# Designing a minibinder against a bacterial Peptidase M15A domain protein

The starting design is an 88-residue minibinder that lays helices 1 and 4 against its target, a bacterial Peptidase M15A C-terminal domain-containing protein.

Target: MTKNYFSQSEESCRCCGCGGLVPDFREKLNKAREKAGIPFVLTSAFRCEKYNREVGGSETSSHLAGLAVDIKCTDGWSRFKILSALLEVGFCRIGIGKTFIHVDDDLTKPQGVVWDYYRKQ

Starting design: NRERDKRIAVRLRDVIVKTIYAALKGDESYRDYAQEAINLAEEIEDKTPNTKKLLKLLKEVRDDKSPSRESLAKLLMAIIKVFYEVNQ

Structure prediction before any mutation:
Amino acid sequence: MTKNYFSQSEESCRCCGCGGLVPDFREKLNKAREKAGIPFVLTSAFRCEKYNREVGGSETSSHLAGLAVDIKCTDGWSRFKILSALLEVGFCRIGIGKTFIHVDDDLTKPQGVVWDYYRKQ
Amino acid sequence: NRERDKRIAVRLRDVIVKTIYAALKGDESYRDYAQEAINLAEEIEDKTPNTKKLLKLLKEVRDDKSPSRESLAKLLMAIIKVFYEVNQ
């Protein structure tokens, strides 16, 4: 019953407009958005295999399954609010970049991890 | 037709994620989800090699008393391939 904060286009592949987020993941993400109280600007969501390859994504990327998003994040105030909300609603896989936060609900991967992209950026 | 297979693939992906989630939590309902996914995969009209592999993996998970994380990851990758094909 949580409000949906994301349009179909926001959830879909940027190159072809296909796909979308898994409903249970979307619901969890909406709960996090509501708790954060600030907009989640998605810089990436579902990626088709072609687009994932073009952006250098892993062949096992959770974006391919509609189980991941990247949220625009360029300052400490937003980072704290976004991270707090993500953890509070139970996300267990979070990646921190200089300009974004990656979150996924891919249960086939190691849980309880927060990583960074700083050395690979 | 193509649009029908696209709608089936969305439902199939969503049911497969439920299968994986239940299996990893030790919830026996993963077998019911796996069977629902099998039925959806059989409704796909275009029986490509990827669709056939997906069906095989689904039956293996349904019949496995304790599916491994590795087998569930293979299942997730298999639906990703089918999903991509039907959306081409």

Helix 1 runs along the target's Gly20 to Asp24 and reaches its Leu107 and Thr108. Helix 4 extends from that threonine across the target's Leu64, Ala65, Phe46 and Glu49.

Nothing is measured in a lab: every structure and outcome here is a computed prediction. Each variant makes substitutions in the baseline, the best binder so far, and is compared with it.

## 1. Position 80

Q: What does Ile80→Asp do in helix 4?

A: It comes out far behind in the prediction. Ile80 rests against the target's Glu49, Leu64 and Ala65, whereas the variant has no reliable placement. A carboxylate probably suits neither the nonpolar patch nor the neighboring acid.

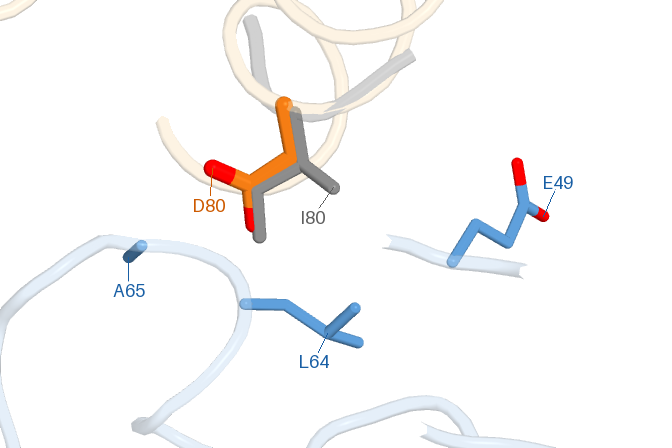
Ile80→Asp beside target Glu49, Leu64 and Ala65, with the old side chain gray, the new one orange and target residues blue. In every panel, a dashed line is a polar contact in that particular model; the discussion ignores those that don't recur across predictions.

## 2. Position 84

Q: How does Tyr84→His fare, a turn farther along?

A: The prediction puts it ahead, making it the baseline. Tyr84 touches the target's Cys48 and Glu49. Histidine keeps both, adds Phe46 and hydrogen-bonds to the backbone of Glu49 and Leu64. The smaller ring seems to place its polar atoms better.

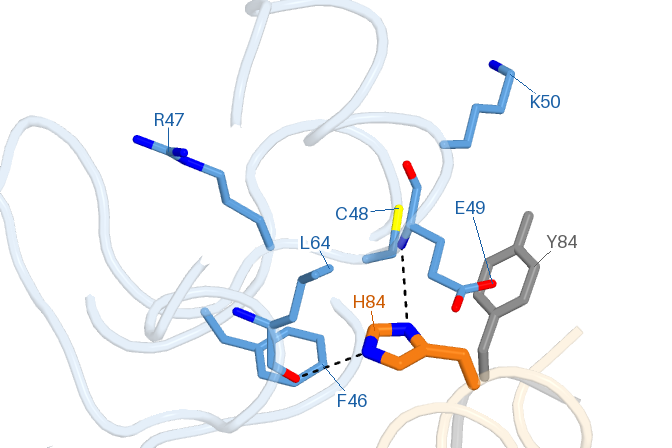
Tyr84→His with target Phe46, Cys48, Glu49 and Leu64.

## 3. Positions 24, 76 and 80

Q: What follows from Leu24→Ala/Leu76→Val/Ile80→Tyr?

A: The variant falls far behind, with no dependable predicted pose. In the baseline, Leu24 meets the target's Leu107, Leu76 only grazes the surface, and Ile80 covers target Leu64 and Ala65. Tyrosine may be too bulky there, though the trimmed leucines could also contribute.

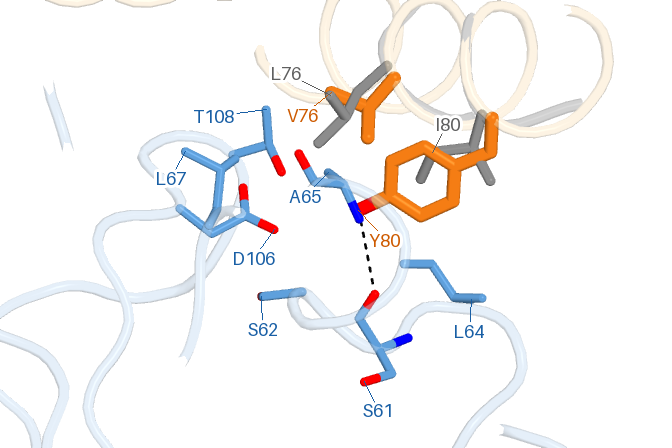
Ile80→Tyr and Leu76→Val near target Leu64, Ala65, Leu67 and Thr108.

## 4. Positions 24 and 73

Q: Where does Leu24→Ala/Ala73→Asp land?

A: Behind the baseline in the prediction. The positions still touch target Leu107 and Thr108, respectively, but the binder's Arg13, Arg69 and His84 lose hydrogen bonds to the target backbone. Reduced nonpolar cover or the new charge could be responsible.

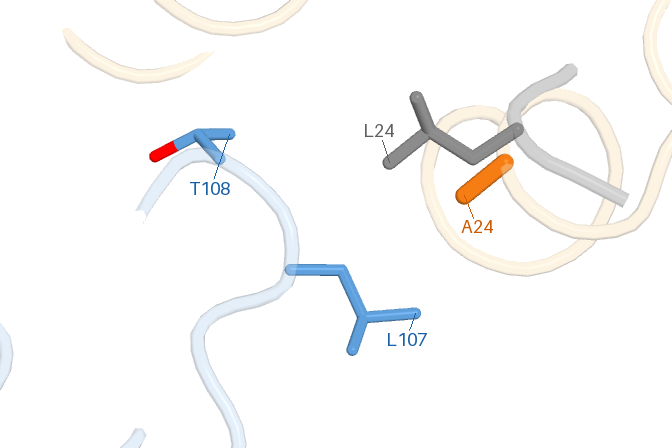
Leu24→Ala beside target Leu107 and Thr108.

## 5. Positions 10 and 21

Q: What happens with Val10→Phe/Tyr21→Arg in helix 1?

A: The pair comes out ahead in the prediction and is carried forward. Phe10 reaches the target's Gly19, where valine had no lasting contact. Arg21 keeps tyrosine's contact with target Leu107 and adds salt bridges to Asp24 and Asp105, while binder Lys18 loses its bridge to Asp24. Either substitution, or both, may supply the gain.

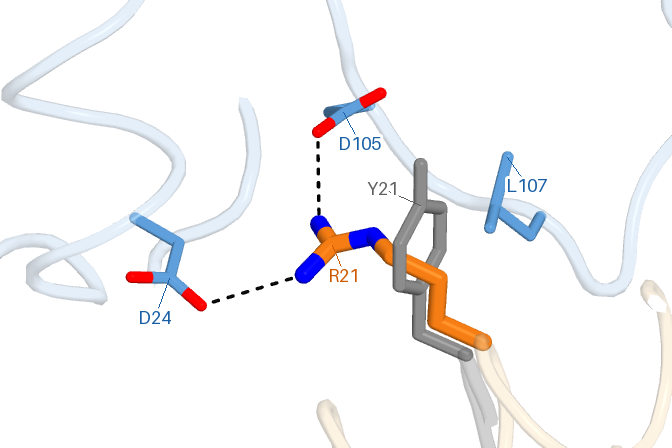
Tyr21→Arg among target Asp24, Asp105 and Leu107.

## 6. Position 13

Q: What is the effect of Arg13→Ser?

A: The design drops far behind, and its predicted placement becomes uncertain. Arg13 lies against the target's Val22 and hydrogen-bonds to the backbone of Gly20, Leu21 and Ala65. Serine is presumably too short to span those sites.

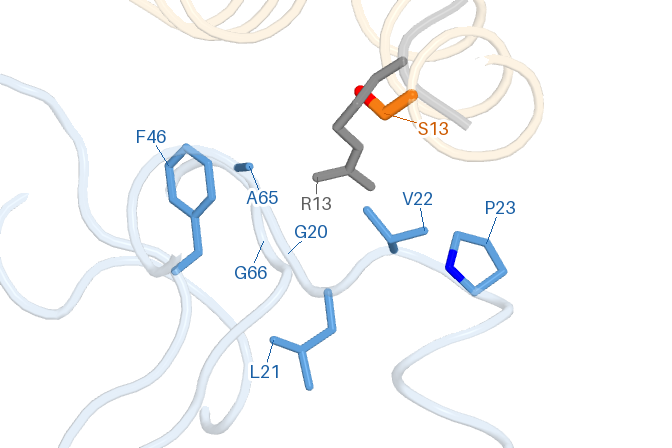
Arg13→Ser with target Gly20, Leu21, Val22 and Ala65.

## 7. Positions 13, 21 and 83

Q: How about Arg13→Leu/Arg21→Ile/Phe83→Met?

A: This set finishes far behind, without a trustworthy predicted complex. Leucine and isoleucine cannot make the arginines' hydrogen bonds and salt bridges, and methionine removes the ring lying against target Gly19 and Phe46. Their separate effects are unknown.

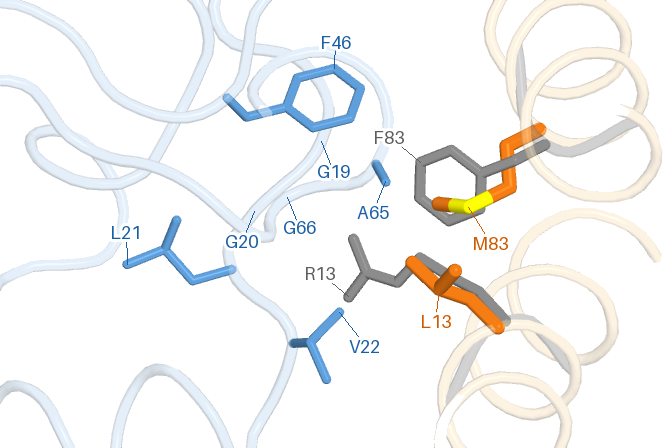
Arg13→Leu and Phe83→Met near target Gly19, Gly20, Val22 and Phe46, with the variant overlaid on the baseline's pose.

## 8. Positions 21 and 83

Q: What does Arg21→His/Phe83→Glu bring?

A: The prediction leaves it far behind. His21 still touches the target's Leu107 but forms no salt bridge with Asp24 or Asp105. Glu83 keeps target Phe46 and loses Gly19. Lost charge pairing and an acid against an aromatic ring are both plausible costs.

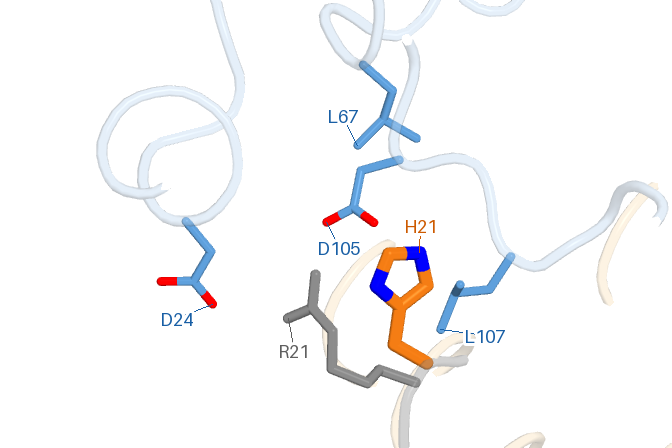
Arg21→His beside target Asp24, Asp105 and Leu107.

## 9. Position 81

Q: Where does Lys81→Met leave the design?

A: Far behind in the prediction. Lysine forms a salt bridge with the target's Glu49, which methionine merely brushes. Since the side chains are similarly long, the positive charge is probably what matters.

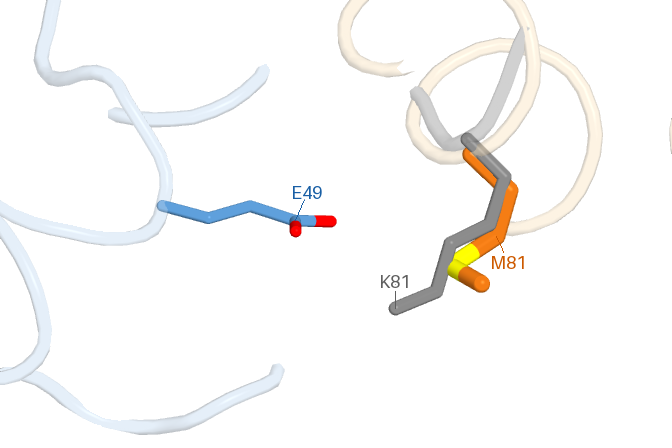
Lys81→Met next to target Glu49.

## 10. Positions 10, 14 and 20

Q: How does helix 1 respond to Phe10→Ile/Asp14→Ile/Ile20→Val?

A: The variant comes out far behind, and the prediction settles on no convincing arrangement. The original residues touch target Gly19, Pro23 and Thr108, respectively. Shorter side chains at 10 and 20 may lose reach, but the substitution at 14 could matter as much.

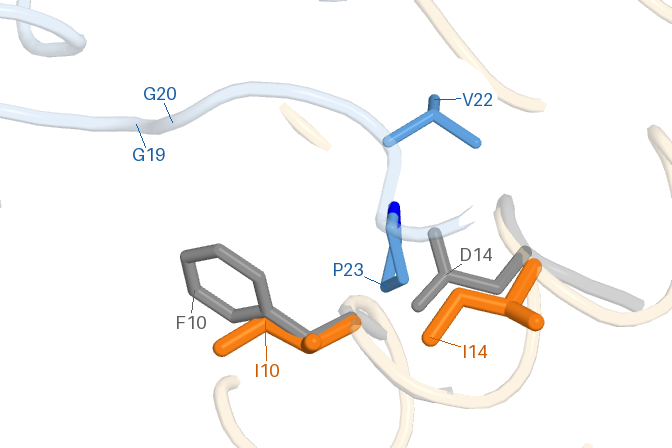
Asp14→Ile and Phe10→Ile near target Gly19 and Pro23, with the variant overlaid on the baseline's pose.

## 11. Positions 24 and 76

Q: What comes of Leu24→Tyr/Leu76→Val?

A: The pair trails the baseline in the prediction. Tyr24 retains the target's Leu107 and adds Gln111. Leu76 nestles against target Leu67 and Thr108, while valine only skims Ala65 and Thr108. That thinner packing may outweigh the added contact.

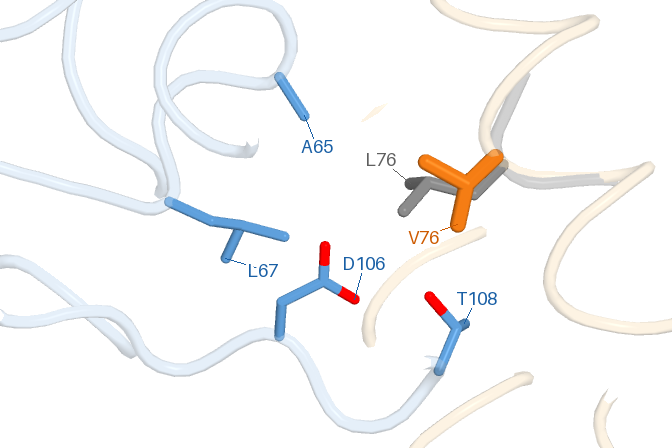
Leu76→Val with target Ala65, Leu67 and Thr108.

## 12. Position 80

Q: How does the isomer swap Ile80→Leu fare?

A: It lands far behind in the prediction. Leucine still meets target Leu64 and Ala65, but binder Leu76 loses target Leu67, and binder Lys81 loses its salt bridge to Glu49. Moving the branch away from the backbone may alter how helix 4 sits.

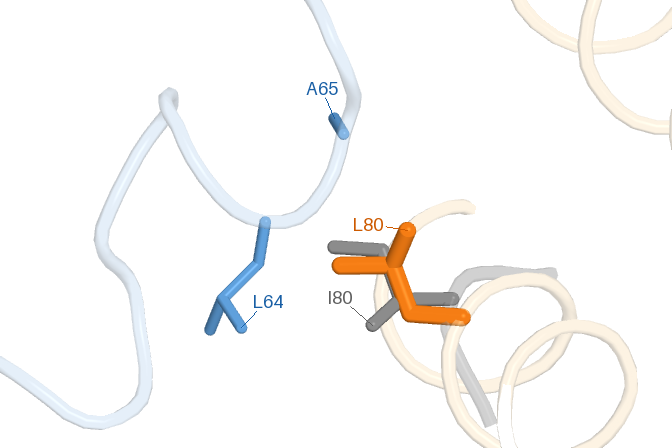
Ile80→Leu against target Leu64 and Ala65.

## 13. Positions 73 and 80

Q: What about Ala73→Ile/Ile80→Val?

A: This variant comes out behind in the prediction. Both positions keep their partners, target Thr108 for 73 and Leu64 and Ala65 for 80. However, the binder's Ile20 and Arg69 lose Thr108, and its Leu76 loses Leu67. The larger Ile73 may push its neighbors away, though it is not tested alone.

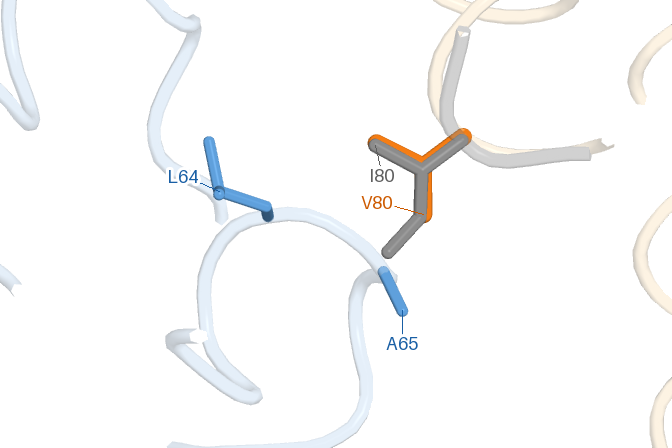
Ile80→Val against target Leu64 and Ala65.

## 14. Positions 76 and 83

Q: What does Leu76→Phe/Phe83→Asn do to helix 4?

A: The design ends up far behind, with its position on the target unresolved in the prediction. Phenylalanine may crowd the space Leu76 fills beside target Leu67 and Thr108, while asparagine offers little to replace Phe83's ring against target Gly19 and Phe46.

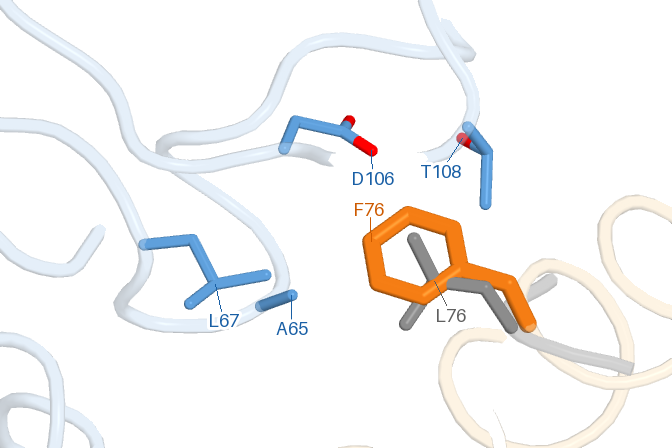
Leu76→Phe near target Ala65, Leu67 and Thr108.

## 15. Positions 10 and 18

Q: How does Phe10→Gly/Lys18→Glu compare?

A: The prediction places it far behind. Gly10 gives up the contact with target Gly19 and may loosen the helix. Lys18 only grazes the target's Asp24, but glutamate puts a like charge close to it, so repulsion may contribute too.

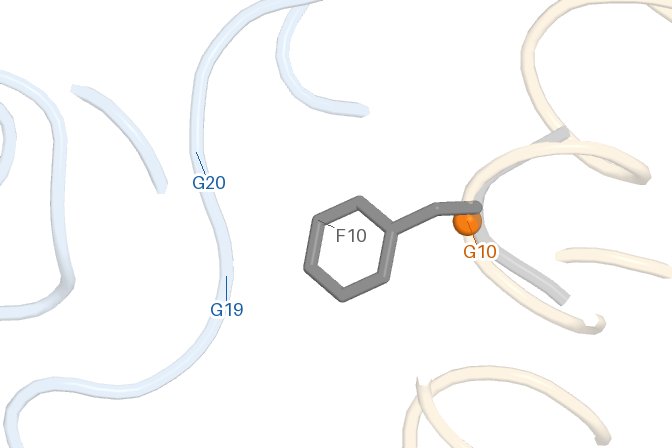
Phe10→Gly beside target Gly19 and Gly20.

## 16. Positions 12, 80 and 86

Q: What results from Leu12→Ala/Ile80→Val/Val86→Ile?

A: It comes out ahead in the prediction and becomes the baseline. Val80 keeps target Leu64 and Ala65, while positions 12 and 86 make no lasting target contact before or after. Binder Leu76 gains target Ala65 and binder Asn87 gains Cys18, though binder Phe83 loses Gly19. These shifts do not reveal which substitution helps, and Val80 also appeared in variant 13, which trailed.

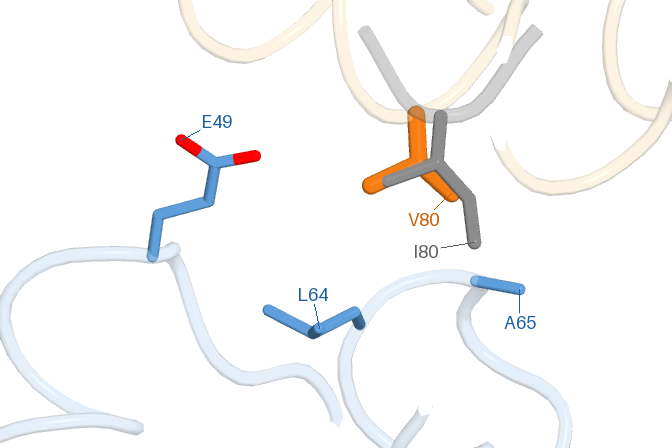
Ile80→Val with target Glu49, Leu64 and Ala65.

## What the target wants

Variant 16 is the best design overall, far ahead of the start and with a confidently predicted interface. It carries Val10→Phe/Leu12→Ala/Tyr21→Arg/Ile80→Val/Tyr84→His/Val86→Ile.

Final design: NRERDKRIAFRARDVIVKTIRAALKGDESYRDYAQEAINLAEEIEDKTPNTKKLLKLLKEVRDDKSPSRESLAKLLMAIVKVFHEINQ

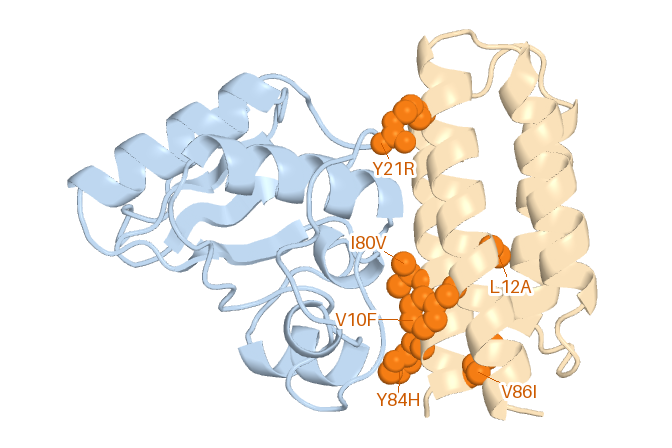
The final complex, with the target pale blue, the binder pale orange and side chains that differ from the start as orange spheres.

The predictions favor polar side chains that reach specific partners. Single substitutions support Arg13 against the target backbone at Gly20, Leu21 and Ala65, Lys81 opposite target Glu49, and His84 hydrogen-bonding to that same residue. Arg21 appears to suit target Asp24 and Asp105, though it is only tested in combination.

Between these, the predictions favor closely fitted nonpolar residues. Binder position 80 takes isoleucine or valine, both branched near the backbone, over target Leu64 and Ala65. Combined substitutions suggest keeping the binder's Ala73 by target Thr108, Leu76 by Leu67, Leu24 by Leu107, and Phe10 and Phe83 around Gly19 and Phe46.

The clearest things to avoid in the binder are shortening Arg13, neutralizing Lys81 and putting aspartate or leucine at 80. More tentatively, the predictions disfavor extra bulk at 73, 76 or 80 and acids at 18, 73 or 83.